Substitutions in a minibinder against an Acorus exonuclease domain

The binder covers a patch of helix, loop and strand on a 3'-5' exonuclease domain-containing protein from Acorus, where aromatic and aliphatic side chains lie among charged ones. It is a 68-residue minibinder that meets this surface mainly through its first two helices.

Target sequence: MTDPSRITIERLSDYTFTVQFFNDAHITTTVTTTDDVVTEWVNHVFFIQQCHGSRLIVGLDIDWRPKINGHQDKSVAMFKLCVGDLCLVFRFLPHRNLPNALFNLLSSRQFIFVGVWNNGDYEELFLNYQIRMLNAYDLRMVAVEKSGRGEMLGMLLTGLAREVLGREVEKPRGLRHAMWEHMSLNVEQIMYACVDAFLVLQIGRQLL

Starting binder, the first lead: ELIYLLNLLFDYNQSRRQGDYERADRAMRVALQYLREDFPDNPELAAVFERAAESGDLREFAEFMRRN

The predicted pose of the binder on its target:
């Protein structure tokens, strides 16, 4: 049985993969721990925005590390961003500064950020990285406003994808939480990191 | 930007409903700092924000945002 929701991934280069979700969605995904690669990706996104002359919608999903014993500070393990058919999966290694280009992107009013942010993302981005996402929308609030269905405030990303896009996406049960540790991401982890950011973007595009 | 305050109010309310009072306090701290720094001379906004935080009902703040 051929399932059009089947997800596939192909490596294109050291940092770049193509992820196919649905029959005709090809997402060029950059996976990196390197500040210069992030900076180049972000600069390209700003260039695209300037060429279009209007604000672009960015799907954003953040994986946070657990708090370290005795510390209240949180750190980001991974940033996942999707704009159009371009995706960035940036593993943020411990004890590193945030690249300036990414700070500028997340703080920019030239983009509309959408997400389902269940982890104190707004306050923790400010408290730990001095980032205020001034032009951001939580998809749960947008969904309630558009539909009048108050129960959507409690939905997770998979629930919103089902209700808004009509898409069922299930992650393998064995998919580990190791994406923010010292191990490299395997191909399956990369694929689902891309899918997370892409789904957020598609839901945001549908609702906004 | 008023949407930033609405986002923090939403997170504050969700955190309190879940019993996560540390997260709620951090959200409120960030919101109050933003109000002090970016809207120091807007007592109407401060009042609407405080009523929303106390009641847990975001409708008045959302309506204020749409009108301003």
């Amino acid at each position: 049985m051929t399932d059009p929701s089947r997800i596939t991934i192909e490596r294109l280069s050291d940092y770049t993969f193509t992820v196919q979700f649905f029959n005709d969605a090809h997402i060029t995904t950059t996976v990196t721990t390197t500040d210069d690669v992030v900076t180049e990706w972000v600069n390209h996104v700003f260039f695209i925005q300037q060429c279009h002359g209007s604000r672009l919608i960015v799907g954003l999903d953040i994986d946070w590390r657990p708090k370290i014993n005795g510390h209240q500070d949180k750190s980001v393990a991974m940033f996942k961003l999707c704009v159009g058919d371009l995706c960035l999966v940036f593993r943020f290694l411990p004890h590193r500064n945030l690249p300036n280009a990414l700070f500028n992107l997340l703080s920019s009013r030239q983009f509309i950020f959408v997400g389902v942010w269940n982890n104190g993302d707004y306050e923790e981005l400010f408290l730990n990285y001095q980032i205020r996402m001034l032009n951001a929308y939580d998809l749960r609030m947008v969904a309630v406003e558009k539909s009048g269905r108050g129960e959507m405030l409690g939905m997770l990303l998979t629930g919103l994808a089902r209700e808004v896009l009509g898409r069922e996406v299930e992650k393998p049960r064995g998919l580990r939480h190791a994406m923010w540790e010292h191990m490299s991401l395997n191909v399956e982890q990369i694929m689902y990191a891309c899918v997370d950011a892409f789904l957020v973007l598609q839901i945001g595009r549908q609702l906004l | 930007e008023l949407i930033y305050l609405l986002n923090l109010l939403f997170d504050y309310n969700q955190s309190r409903r879940q019993g996560d009072y540390e997260r709620a306090d951090r959200a409120m701290r960030v919101a109050l700092q933003y109000l002090r720094e970016d809207f120091p001379d807007n007592p109407e906004l401060a009042a609407v924000f405080e009523r929303a935080a106390e009641s847990g009902d975001l409708r008045e703040f959302a309506e204020f945002m749409r009108r301003n």

All structures and outcomes here are computed predictions about the interface, not measurements.

Problem: Would Tyr4Val strengthen the binder's grip on the target?

Solution: No, the predicted grip is far weaker. Tyr4, in the binder's first helix, hydrogen bonds to target Arg132 and lies against Arg132, Met133 and Leu134. Valine is probably too short to replace it, and no reliable complex emerges.

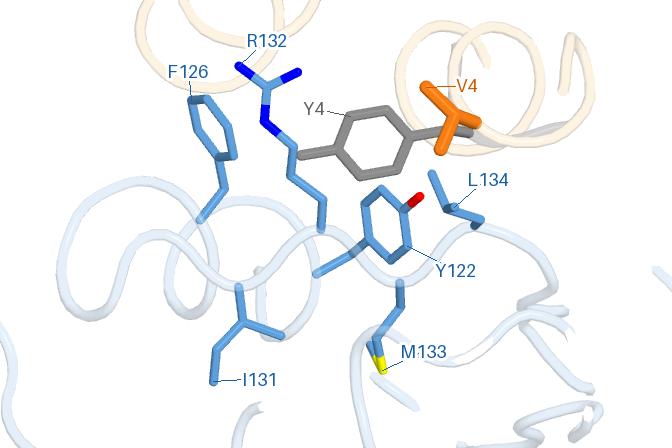
Tyr4Val, with the old side chain gray, the new one orange and target residues, including Arg132, Met133 and Leu134, blue. Throughout, dashed lines are the polar contacts of just the one model drawn; a bond that most other predictions lack is treated as absent in the text.

Problem: In the model, does Tyr4Trp tighten or loosen the complex?

Solution: It loosens it greatly, leaving the binder's placement uncertain. Tryptophan is also aromatic, but its larger ring may not fit beside the target loop.

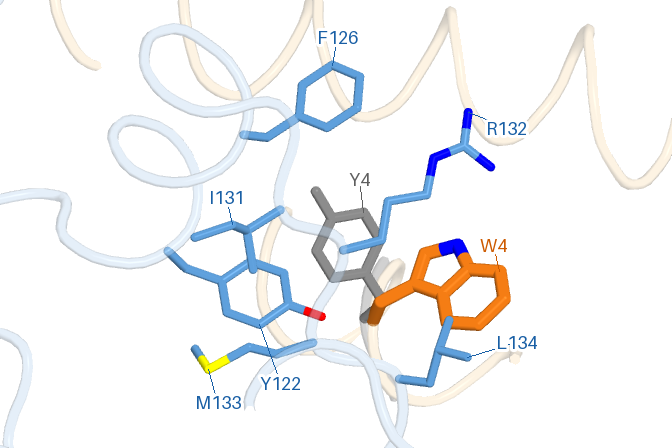
Tyr4Trp beside target Arg132, Met133 and Leu134.

Problem: Evaluate Tyr4Asn/Gln33Phe: better binder, worse binder, or equivalent?

Solution: A far worse binder is predicted. Asn4 trades the loop contacts for a hydrogen bond to target Tyr122, while Phe33, in the second helix, touches target Phe126 as glutamine does. Losing tyrosine is a plausible cause, though the substitutions are not separated.

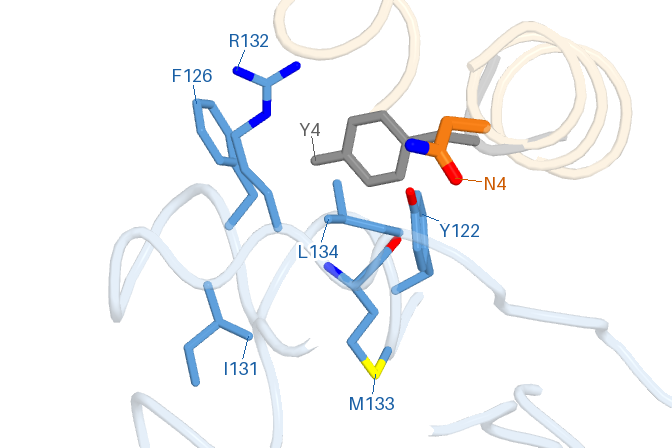
Tyr4Asn beside target Tyr122, Arg132 and Leu134.

Problem: Verdict on Asp11Pro?

Solution: Strongly detrimental in the model, with no dependable docking. Asp11 sits near the like-charged target Glu123, but proline probably disrupts the first helix, outweighing any relief from repulsion.

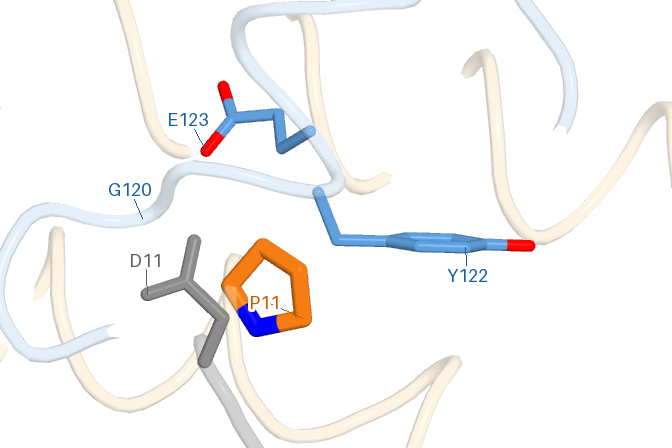
Asp11Pro near target Gly120, Tyr122 and Glu123.

Problem: Would Glu22Arg/Tyr34Arg strengthen the grip?

Solution: No, predicted binding falls sharply, and the binder cannot be placed reliably. In the current lead's second helix, Glu22 forms a salt bridge with target Lys67, and Tyr34 rests on target Arg132 and Leu134. Either new arginine could be repelled by its positive neighbour.

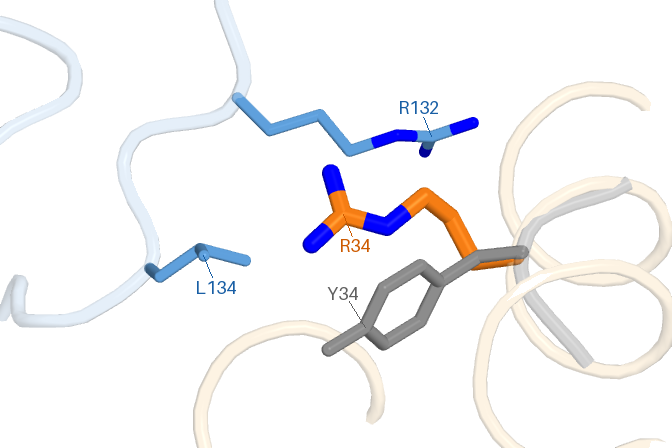
Tyr34Arg, overlaid on the earlier design's pose, near target Arg132 and Leu134.

Problem: Does Val30Tyr tighten or loosen the modelled complex?

Solution: It loosens it severely, and no convincing arrangement is found. Val30, in the second helix, nestles against target Glu123, Phe126 and Leu127, where tyrosine is probably too bulky.

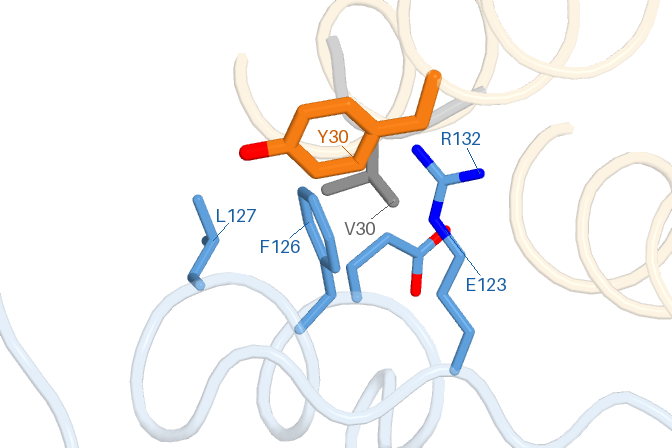
Val30Tyr against target Glu123, Phe126 and Leu127.

Problem: Evaluate Asn7Tyr/Ala27Val: better, worse, or equivalent?

Solution: Far worse, with no trustworthy complex predicted. Binder Asn7 touches target Tyr122 and hydrogen bonds to the backbone of target Ala136, while binder Ala27 meets target Glu123. Either larger replacement might crowd the interface.

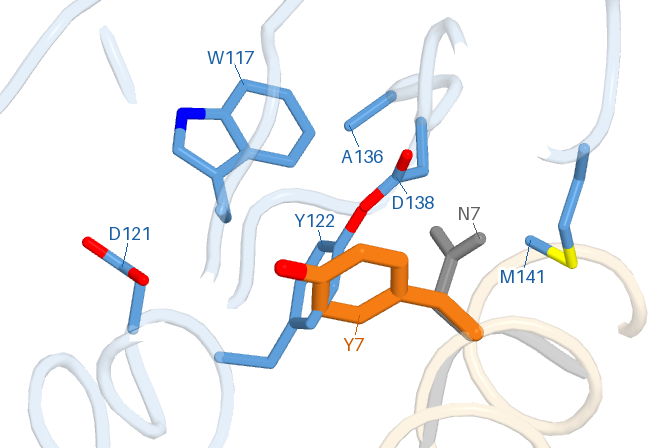
Asn7Tyr, overlaid on the earlier design's pose, near target Tyr122 and Ala136.

Problem: Verdict on Tyr4Phe?

Solution: Strongly detrimental in the prediction, which leaves the binding arrangement unresolved. Phenylalanine lacks only tyrosine's hydroxyl, suggesting that this group matters, perhaps through the hydrogen bond to target Arg132.

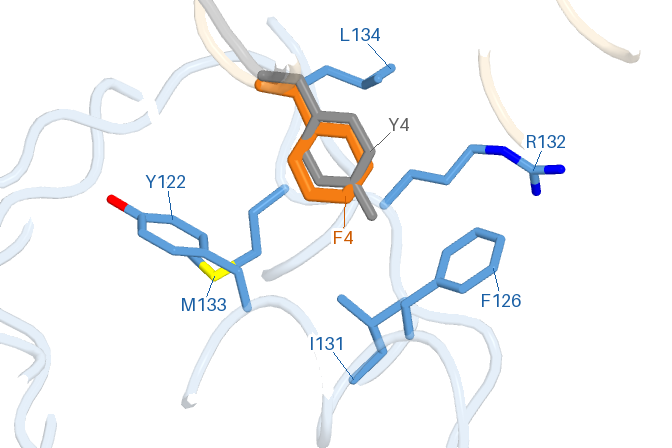
Tyr4Phe beside target Arg132, Met133 and Leu134.

Problem: Would Glu1Gly/Tyr34Phe strengthen the grip?

Solution: No, predicted binding stays roughly where it is. Glycine at the binder's N-terminus gives up a salt bridge to target Arg109, while Phe34 keeps the contacts with target Arg132 and Leu134. That bridge and this hydroxyl seem dispensable, unless their effects cancel. The starting design remains the current lead.

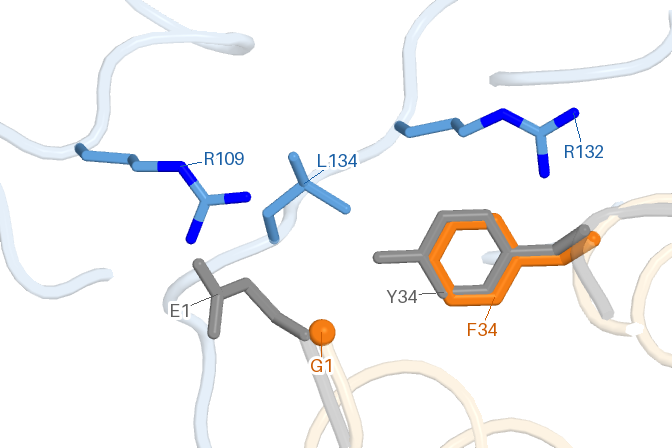
Glu1Gly/Tyr34Phe with target Arg109, Arg132 and Leu134.

Problem: Does Arg23Glu/Glu37Gln tighten or loosen the modelled complex?

Solution: It loosens it greatly, and the binder's position becomes uncertain. In the current lead's second helix, Arg23 hydrogen bonds to the backbone of target Asn118, and Glu37 pairs with target Arg132. Glutamine cannot keep that salt bridge, and Glu23 brings negative charge near target Glu123 and Glu124. Both may contribute.

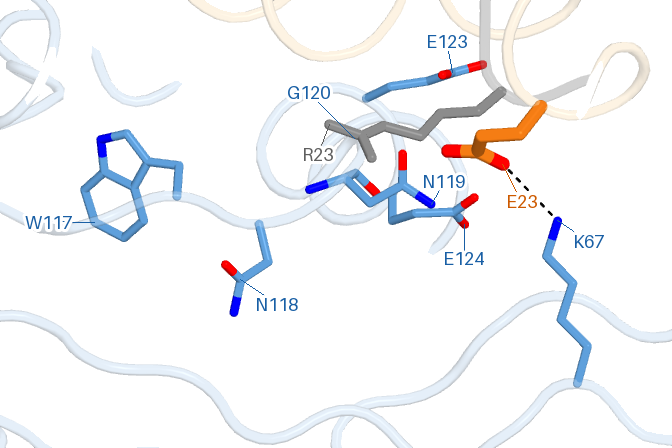
Arg23Glu near target Asn118, Glu123 and Glu124.

Problem: Evaluate Glu1Asp/Gln33Tyr: better, worse, or equivalent?

Solution: A worse binder is predicted. The shorter Asp1 only grazes target Arg109, losing the salt bridge, while Tyr33 stays against target Phe126. Binder Tyr4 also loses its packing against target Arg132 and Met133, which may matter, but neither substitution can be blamed alone.

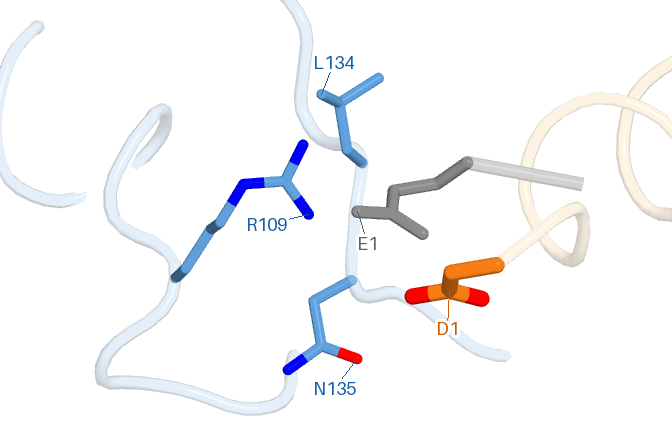
Glu1Asp near target Arg109, Leu134 and Asn135.

Problem: Verdict on Phe10Asn?

Solution: Beneficial in the model, and this variant becomes the current lead. Phe10, in the first helix, contacts target Asp138, Arg140, Met141 and Leu153, whereas asparagine keeps only Met141. The contacts do not explain the gain, though a small polar side chain may suit this partly charged patch better.

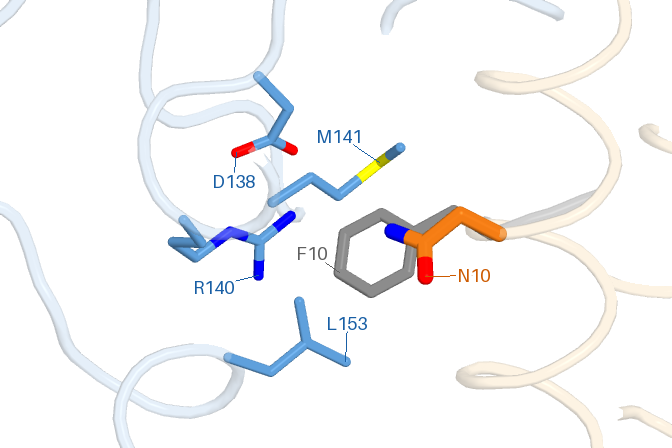
Phe10Asn with target Asp138, Arg140, Met141 and Leu153.

Problem: Would Ala27Ser strengthen the grip?

Solution: No, it weakens the predicted grip. Alanine only brushes target Glu123 in the current lead, and serine adds a hydrogen bond to it. Other hydrogen bonds appear too, but binder Arg23 loses its hold on target Asn118 and Gly120. The new bonds may not repay the cost of burying a hydroxyl.

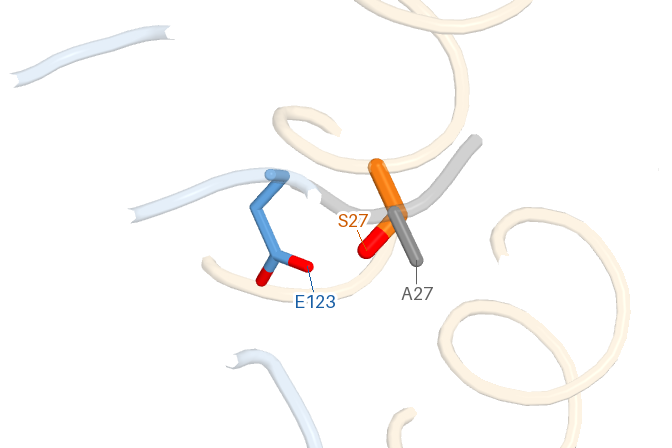
Ala27Ser beside target Glu123.

Problem: Does Leu6Ile/Glu37Arg tighten or loosen the modelled complex?

Solution: It loosens it drastically, with no credible docking. In the current lead, Leu6 of the first helix touches target Met141, and Glu37 pairs with target Arg132. Turning that attraction into repulsion is a likely cause, although isoleucine may contribute.

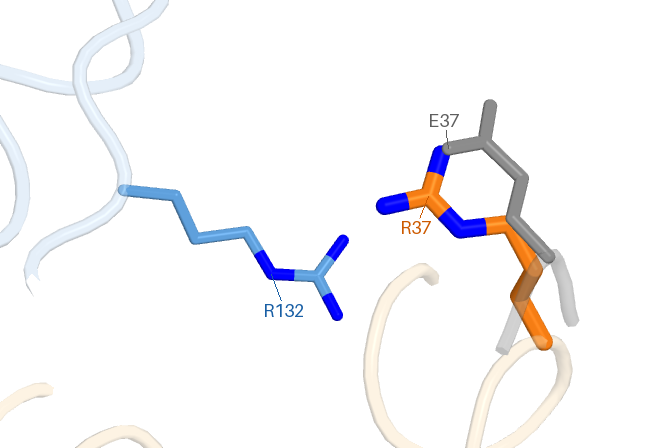
Glu37Arg beside target Arg132.

Problem: Evaluate Glu1Tyr/Asn10Leu: better, worse, or equivalent?

Solution: Far worse, by prediction. Tyr1 lies against target Leu134 and Asn135 but forfeits the bridge to Arg109, while Leu10 reaches target Leu153 as well as Met141. The result fits a preference for polarity at position 10, without isolating it.

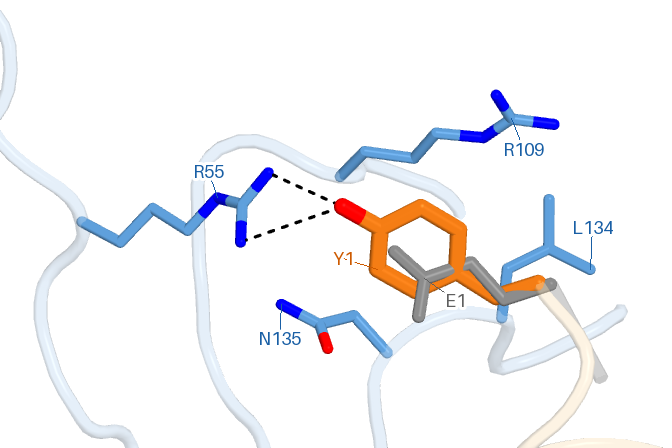
Glu1Tyr near target Arg109, Leu134 and Asn135.

Problem: Verdict on Glu1Asp/Arg23Gln?

Solution: Beneficial in the model, and both substitutions join Asn10 in the current lead. Here Asp1 keeps the salt bridge to target Arg109. Position 23 gives up contacts with target Asn118 and Gly120 and a salt bridge to Glu123, instead hydrogen bonding to Glu123 and Glu124. Binder Asp11 and Ser15 gain hydrogen bonds to the target's Gly120 backbone and Asn119, respectively. This variant alone cannot divide the credit.

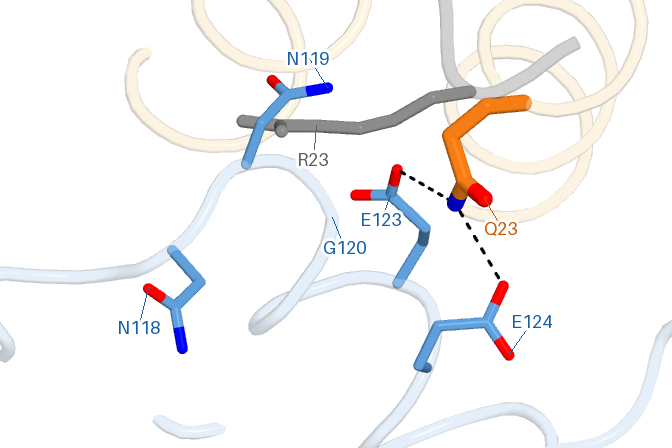
Arg23Gln near target Asn118, Gly120, Glu123 and Glu124.

Problem: Would Gln23Arg strengthen the grip?

Solution: No, predicted binding weakens, so Gln23 stays. Arginine recovers its contacts with target Asn118, Gly120 and Glu123, but the hydrogen bonds from binder Asp11 and Ser15 vanish. Because Asp1 remains, this reversal isolates a benefit from glutamine, perhaps because it engages both target glutamates while leaving room for the first helix.

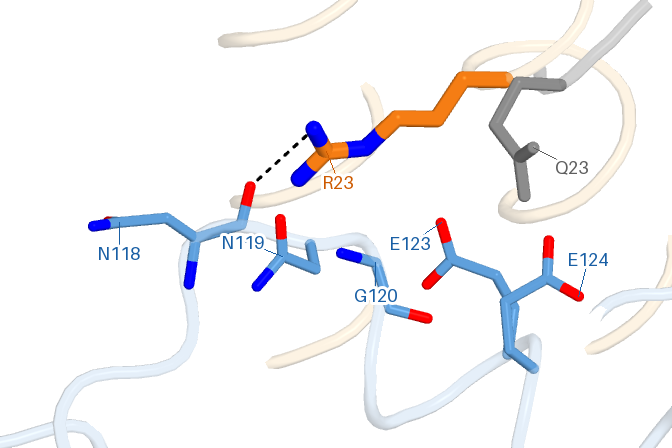
Gln23Arg near target Asn118, Asn119, Gly120 and Glu123.

The best design overall carries Glu1Asp/Phe10Asn/Arg23Gln. Its interface is modelled with confidence, and it is predicted to bind far better than the starting design.

Final sequence: DLIYLLNLLNDYNQSRRQGDYEQADRAMRVALQYLREDFPDNPELAAVFERAAESGDLREFAEFMRRN

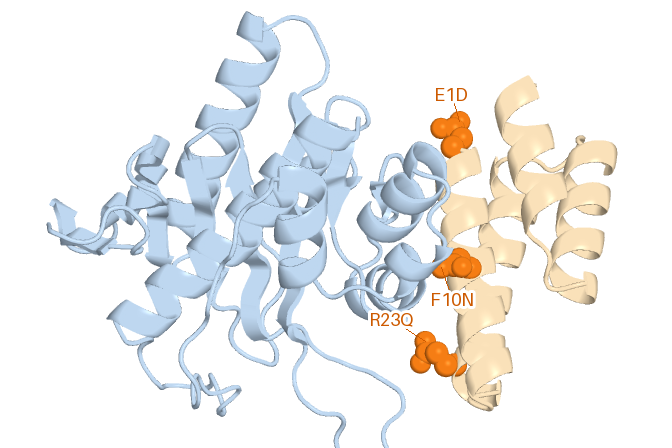
The final complex, with the target pale blue, the binder pale orange and side chains that differ from the start as orange spheres.

On the binder's first helix, the predictions favor tyrosine at position 4, against target Arg132 and Leu134. Every variant replacing it fares far worse, although its hydrogen bond is absent from the final model. They favor small, polar asparagine over phenylalanine at 10. Asn7, which bonds to target Tyr122 and Ala136, looks worth keeping, though it is changed only in a pair.

On the second helix, they favor neutral, hydrogen-bonding glutamine at 23, facing target Glu123 and Glu124, and compact nonpolar side chains at 27 and 30. Paired substitutions suggest, less firmly, an aromatic ring at 34 and an acid at 37 beside target Arg132, while the salt bridge from position 1 seems optional. The predictions argue against proline within the first helix, extra bulk against the target's helix, and charge reversals that bring like charges together.